Designing an antibody against an aspartyl protease

Target sequence: MGHKIVKAKIAGKGEREVDLLIDTGSTYTWIDKAILQAIGVERKAKHKFKTIEGKIVERDIGEAKIKVENKETSTITVFAEPEDAKVLGVYALEGLMLEFDPASGKLKPSEIALAV

Starting antibody, with VH and VL each numbered sequentially: VH: QVQLLESGGKLVKPGGSLRLSCAASGFDFSFHGMIWIRQAPGKGLEWISYIGPPTGLKIYADSLMGRFTISRDNAKNSLYLQMNSLRTEDTAVYYCARARLRGFPGFISEEDGRHWGQGTLVTVSS VL: DIVMTQSPLSLPVTPGEPASISCRSSQSLVDFFGRNQLEWYLQKPGQSPQLLIYLASNRASGVPDRFSGSGSGTDFTLKISRVEAEDAGVYYCMQDFRKPLTFGGGTKVEIK

A model of the two together, with the target as the first chain:
Amino acid sequence: MGHKIVKAKIAGKGEREVDLLIDTGSTYTWIDKAILQAIGVERKAKHKFKTIEGKIVERDIGEAKIKVENKETSTITVFAEPEDAKVLGVYALEGLMLEFDPASGKLKPSEIALAV
Amino acid sequence: QVQLLESGGKLVKPGGSLRLSCAASGFDFSFHGMIWIRQAPGKGLEWISYIGPPTGLKIYADSLMGRFTISRDNAKNSLYLQMNSLRTEDTAVYYCARARLRGFPGFISEEDGRHWGQGTLVTVSS
Amino acid sequence: DIVMTQSPLSLPVTPGEPASISCRSSQSLVDFFGRNQLEWYLQKPGQSPQLLIYLASNRASGVPDRFSGSGSGTDFTLKISRVEAEDAGVYYCMQDFRKPLTFGGGTKVEIK
Repeated sequence: MGHKIVKAKIAGKGEREVDLLIDTGSTYTWIDKAILQAIGVERKAKHKFKTIEGKIVERDIGEAKIKVENKETSTITVFAEPEDAKVLGVYALEGLMLEFDPASGKLKPSEIALAV
Repeated sequence: QVQLLESGGKLVKPGGSLRLSCAASGFDFSFHGMIWIRQAPGKGLEWISYIGPPTGLKIYADSLMGRFTISRDNAKNSLYLQMNSLRTEDTAVYYCARARLRGFPGFISEEDGRHWGQGTLVTVSS
Repeated sequence: DIVMTQSPLSLPVTPGEPASISCRSSQSLVDFFGRNQLEWYLQKPGQSPQLLIYLASNRASGVPDRFSGSGSGTDFTLKISRVEAEDAGVYYCMQDFRKPLTFGGGTKVEIK
């Protein structure tokens, strides 16, 4: 399947480098909860998700700074459980002004994301 | 319970300006993207603008870029649309909507509904 | 921009009979995980649109099981197995795959 893992730096009061799967099907960015806690990211709200089998699960969410390919933004992060995928979501890509090019398998600048 | 309430729609003359508001409650507003969508009388739905969280990216429909400005105030749980240089073609009911949350592999978001407000009518006429 | 084309534009239906609405996109709506980013909405007279179906085939909470969505890629169908009077209104498909979000032109379902 055409997917890409990229290196990102996640920052709160501290900073850590992580590997994230680019996932244009995920709204939020999902980071290992132990990493978010270690860098001091605050749990600000909870969000519920439903599995395909219909089970409801709940995850904490917060805000963190993320840096990818010398671009950075504040974005919404989910405190992921160990079994969760760790993904770079749509809100992060939008804030970084990046889009995924499936032909090259790389992130590229998105000029449409600059409308302020 | 998620609620969105638009306000500010009224009759304005061509060339005028108008600011629409959308009051949000029942969810964590600052964690959601927000959308303006309009519907001209007897016509279909047209996406106008998007603003990402928390104070993020603004995107506009090509035909409206430059005349409209989307903004948000997360402390007041409010979304805004500043409309300038209004034309008769801008006559419509304007809806705010919460952008849908997508899950990730193995999940469907529990907040799968794109909740819409009731709309506010803007009439641009001499 | 992704163009969404609906048919028919108008659909008169006798209560208790089935209805079927077609939606076609100018590009595939399948994401990298095989999910179709296609939604169906109903706008009843005097109301804002309400979500019926997301990801092409999943019913939103509270939507009766007489509504079903199917299709993949570029071709999608909404079916109502037995139309009821409260199902009257305009049905829209919408893609949430790429911005700008775009809607089909609508299908007006009328109860005869």

Every structure and outcome here comes from computation, and no affinity has been measured.

Does VH Y50K+P54L+G106L help or hurt binding? It is predicted to hurt. VH K50 trades a hydrogen bond to target E94 for a salt bridge, VH L54 adds contact with target I76, and VH L106 reaches target W30 and F49. But the pose shifts, and VH F104 and F107 lose contacts. The new bulk may displace its neighbours in CDR-H3.

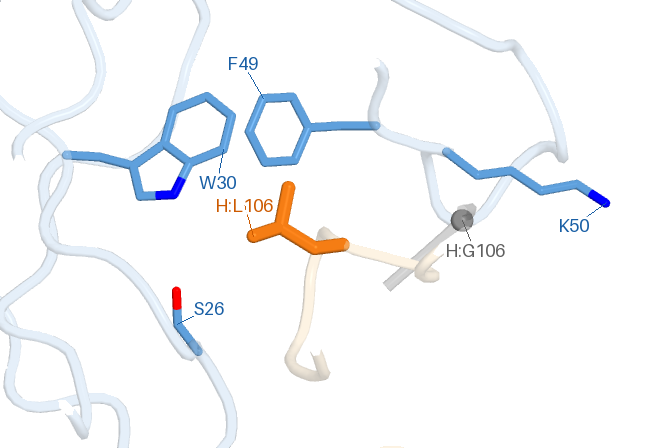
VH G106L near target W30 and F49, with the old binder laid onto the new pose, the old side chain gray, the new one orange and the target blue. Here and below, any dashes link polar atoms that lie close in one sampled model; the text follows the consensus of the predictions, so the two can differ.

If we try VH P53F+R102Y+F104N, does the antibody hold on any differently? Yes, its modelled grip weakens. VH Y102 keeps the hydrogen bonds to target T27, and VH N104 gains one to the backbone of target A85. However, VH F53 loses proline's contact with target Y91, and CDR-H3 loses hydrogen bonds to target H47 and K48. We cannot single out one swap.

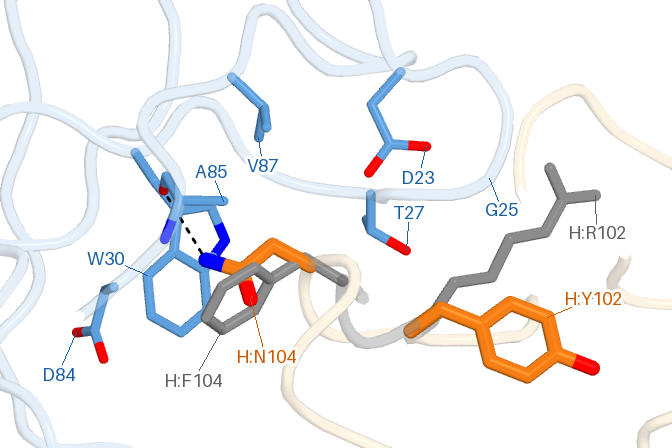
VH F104N and R102Y near target G25, T27, W30 and A85.

What does VH F31W do to affinity? It reduces it, by prediction. In CDR-H1, tryptophan meets the same target residues as phenylalanine: Y28, K44, A45, I61, G62 and I76. The bonds from CDR-H3 to target H47 and K48 disappear, so the larger ring may disturb the fit without finding new partners.

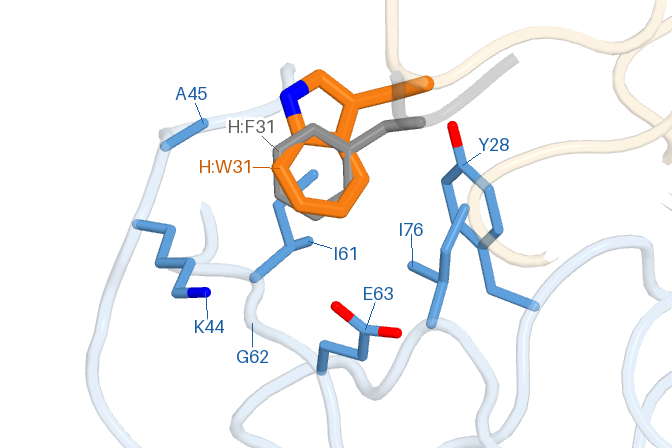
VH F31W among target Y28, K44, A45, I61 and I76.

Is VH P105E a gain-of-affinity swap? No, predicted affinity is about unchanged. The proline only grazes target D23, and the glutamate only grazes target H3, so little seems to be at stake. This mutant also loses the bonds to target H47 and K48, which makes them an incomplete explanation for the earlier declines.

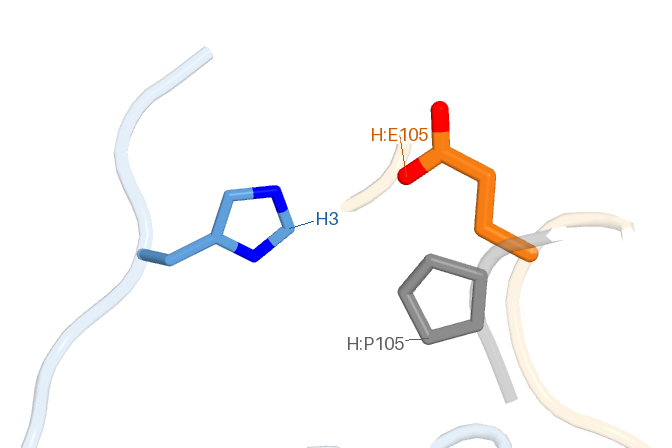
VH P105E near target H3, with the old binder laid onto the new pose.

Would VH F31Q+I108D+E110L+E111D help or hurt? It is expected to hurt badly, and no reliable pose emerges. In the parent sequence, VH I108 and E110 bond backbone to backbone with target K50 and K48, while VH E111 has no steady partner. Replacing the ring of VH F31 with polar glutamine is plausibly costly beside target I61 and I76, though the other swaps may share the blame.

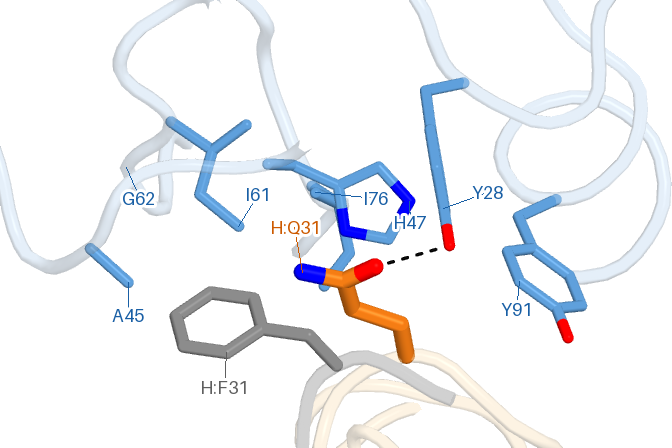
VH F31Q with target Y28, A45, I61 and I76.

With VH P54W alone, does the hold change? Yes, it is predicted to be far weaker, and the antibody cannot be placed with confidence. The proline in CDR-H2 rests against target E63. Tryptophan may be too large there, or the loop may need proline's constrained backbone.

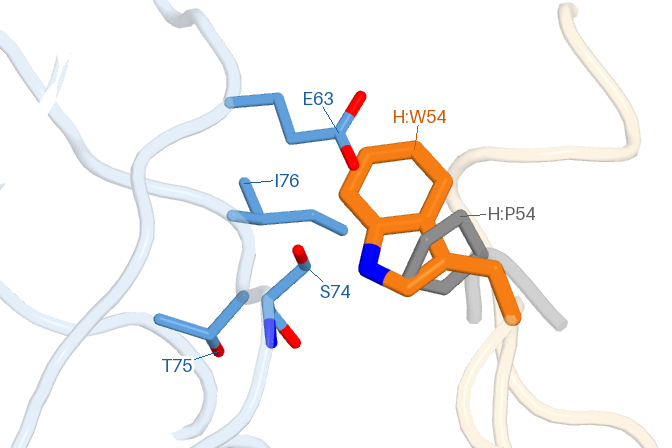
VH P54W with target E63, S74, T75 and I76.

What happens to affinity with VH L57R+R102K+G106N+E111D? The computed affinity rises greatly, and this mutant becomes the parent sequence. Where VH L57 touched target E94, arginine also reaches M97 and hydrogen-bonds to S110 and the backbone of I112. VH K102 retains a bond to target T27, while VH N106 and D111 make only glancing contact. Arginine's long reach and polar tip are the likeliest explanation, but that swap is not tested alone.

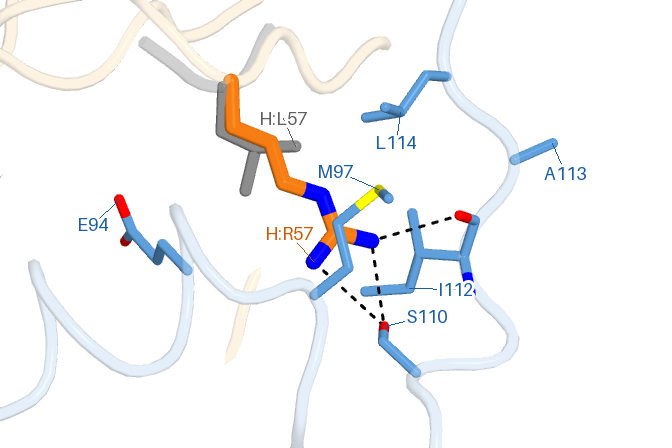
VH L57R with target E94, M97, S110 and I112.

Does VH I59V+I108L+D111Y bring a gain in affinity? No, the prediction is a large drop. VH V59 meets target A113, and VH Y111 lies against target K48 and I56. VH L108 keeps its backbone bond to target K50 but no longer nestles against it. Meanwhile VH G103 and F104 lose contacts around target T27 and Y28, suggesting that the additions unsettle CDR-H3.

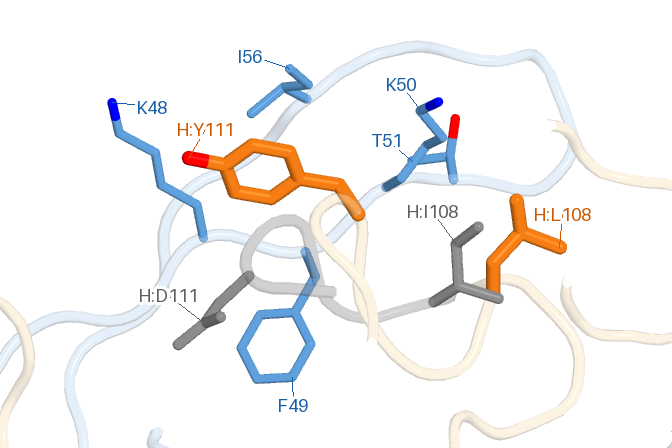
VH I108L and D111Y near target K48, K50 and I56.

Does VH G33A help or hurt? It helps in the model, and the parent sequence takes it on. Glycine in CDR-H1 offers target Y91 only a backbone hydrogen bond. Alanine keeps that bond and sets a methyl group against the tyrosine, probably filling a small gap. VH G103 also gains a bond to target T27.

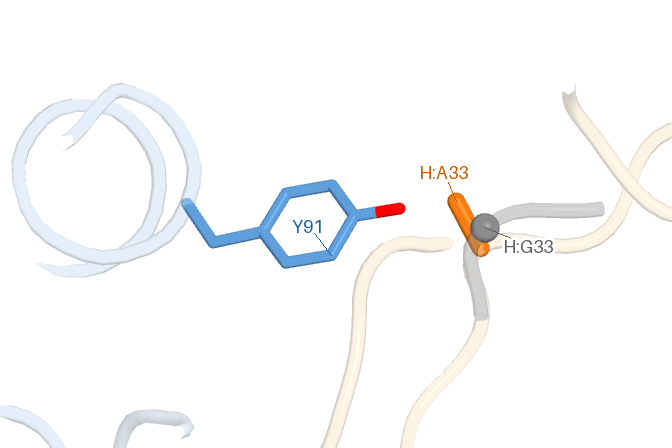
VH G33A beside target Y91.

If we combine VH P54F+L101F+D111L with VL F33L, is the grip any different? Yes, it is predicted to be much poorer, with no dependable pose. In the parent sequence, VH P54 fits against target E63, S74, T75 and I76, VH L101 meets target Y28, VH D111 is peripheral, and VL F33 touches target G25. Another large ring at VH 54 is suspect, given the tryptophan result.

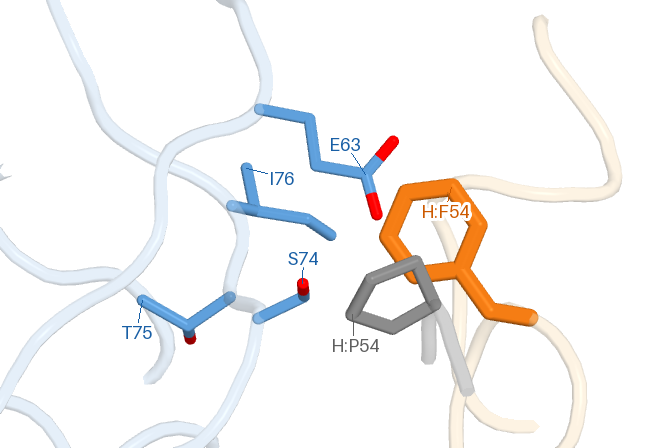
VH P54F with target E63, S74, T75 and I76.

What do VH P54I+R57K+I108P and VL F32Y together do to affinity? They sharply reduce the predicted affinity. VL Y32, previously a near-idle phenylalanine, bonds to the backbone of target G2 and touches H3, F100 and P102. But the pose shifts, VH I54 loses target T75, and VH K57 gives up arginine's contacts for a bond to the backbone of target E111. VH P108 loses the backbone bond to target K50, perhaps because proline has no amide hydrogen to donate.

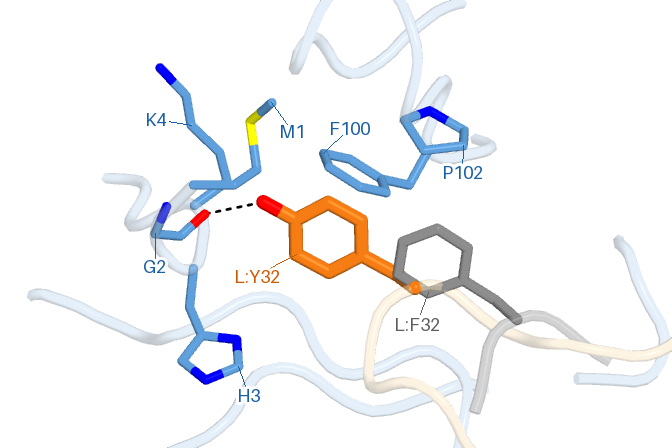
VL F32Y near target G2, H3, F100 and P102.

Is VH F31I+F104I+S109D with VL R35N a gain in affinity? No, a steep fall is predicted. VH I31 misses target K44 and G62, and VH I104 leaves target G25, T27, Y28 and F49 for A85 and V87, keeping W30. VH D109 still bonds to target H47, but the shorter VL N35 loses target G25. Several footholds shrink together, which may explain the fall.

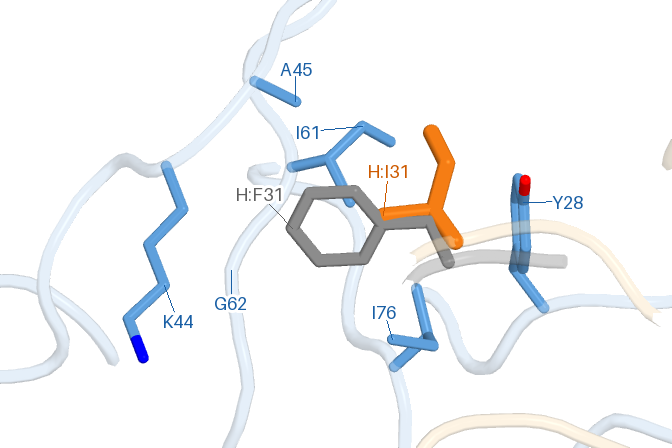
VH F31I among target K44, A45, I61, G62 and I76.

Will VH D28A+P54E+R57G help or hurt? The model says it hurts considerably. VH D28 only brushed target A45, so it probably matters least. VH E54 puts a negative charge beside target E63, where repulsion is likely, and VH G57 abandons arginine's contacts with target E94, M97, I112 and A113.

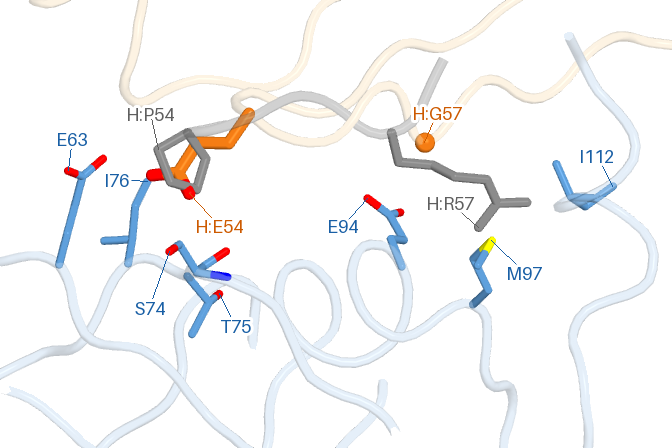
VH R57G and P54E near target E63, E94, M97 and I112.

Given VH A99E+F104N and VL F32Y, does the antibody hold on differently? Yes, it is predicted to hold better, and this becomes the parent sequence. VH 99 has no steady target contact before or after. VH N104 gives up several of the ring's contacts but keeps target W30, meets V87 and bonds to the backbone of A85. VL Y32 bonds to the backbone of target G2 and touches H3, K4 and F100. Both swaps appeared in poorer mutants, so a group's result is no verdict on each member.

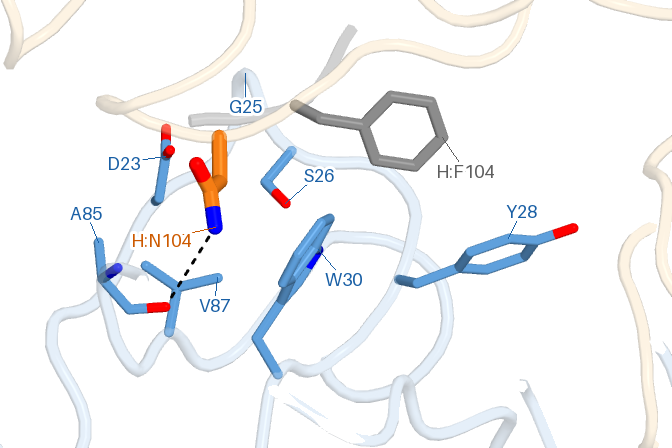
VH F104N with target W30, A85 and V87.

Where does VH L101I with VL D31R+F33Y leave affinity? About where it was, by prediction. VH I101 adds target H47, and VL R31 replaces a like-charge approach to target D23 with a hydrogen bond to T24. Yet VL Y33 loosens from target H3, L21 and D23, and VL R35 loses its salt bridge to D23. Gains and losses may cancel.

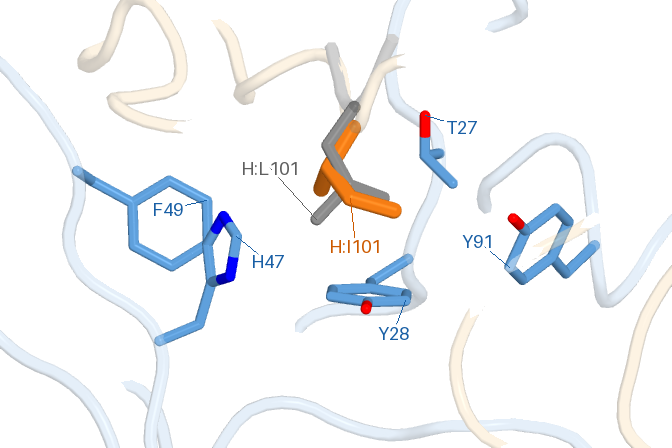
VH L101I with target T27, Y28 and H47.

Does VH F107S improve affinity? No, the computed affinity hardly moves. The phenylalanine lies against target W30, F49, K50, T51, V57 and D84, whereas serine only skims part of that surface. Fresh contacts from VH L101, P105 and E110 might compensate, but the contacts do not really explain this tolerance.

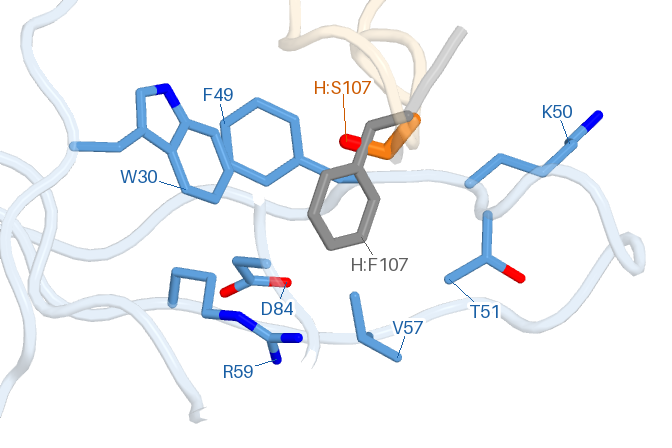
VH F107S with target W30, F49, T51 and V57.

Do VH Y50D+P54N+K58I and VL R35L help or hurt? They are predicted to hurt greatly. VH N54 trades proline's broad contact for a hydrogen bond to target E63, and VH I58 remains marginal near target A115. VH D50 loses the bond to target E94, and VL L35 loses the salt bridge to target D23. Removing partners for both acidic residues probably contributes.

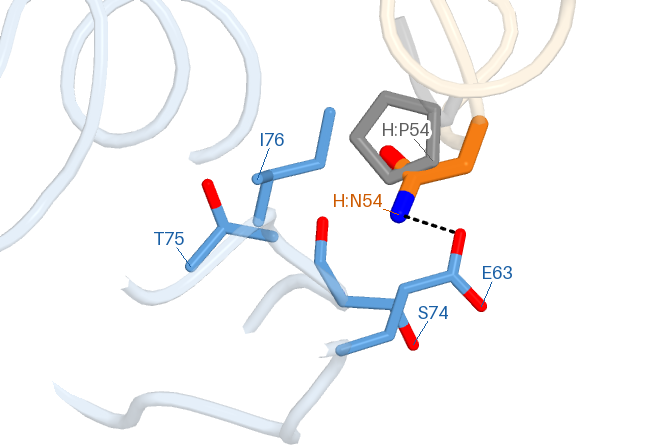
VH P54N with target E63, S74, T75 and I76.

The best design carries VH G33A+L57R+A99E+R102K+F104N+G106N+E111D and VL F32Y, and is predicted to bind far better than the starting antibody.

Its sequence: VH: QVQLLESGGKLVKPGGSLRLSCAASGFDFSFHAMIWIRQAPGKGLEWISYIGPPTGRKIYADSLMGRFTISRDNAKNSLYLQMNSLRTEDTAVYYCARERLKGNPNFISEDDGRHWGQGTLVTVSS VL: DIVMTQSPLSLPVTPGEPASISCRSSQSLVDYFGRNQLEWYLQKPGQSPQLLIYLASNRASGVPDRFSGSGSGTDFTLKISRVEAEDAGVYYCMQDFRKPLTFGGGTKVEIK

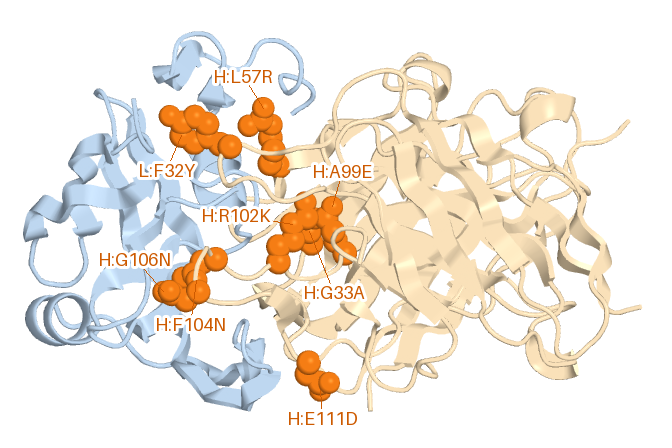
The whole final complex, with the target pale blue, the antibody pale orange and the changed side chains as orange spheres.

So what does this target want? The clearest predictions, from single swaps, favor phenylalanine over tryptophan at VH 31 near target I61 and I76, alanine over glycine at VH 33 against target Y91, and proline over tryptophan at VH 54 beside target E63. Every mutant that replaces that proline fares worse.

With less certainty, they favor long or polar partners around target E94 (VH Y50, VH R57 and VL K99), a positive VL R35 by target D23, and tyrosine at VL 32 for the target's N-terminus. CDR-H3 bonds to target T27 through VH K102, to A85 through VH N104 and N106, and to K50 through the backbone of VH I108 and S109. VH 105 and 107 each tolerate a very different side chain. The predictions argue against large rings or a negative charge at VH 54, proline at VH 108, and stripping away the partners of target E94 and D23.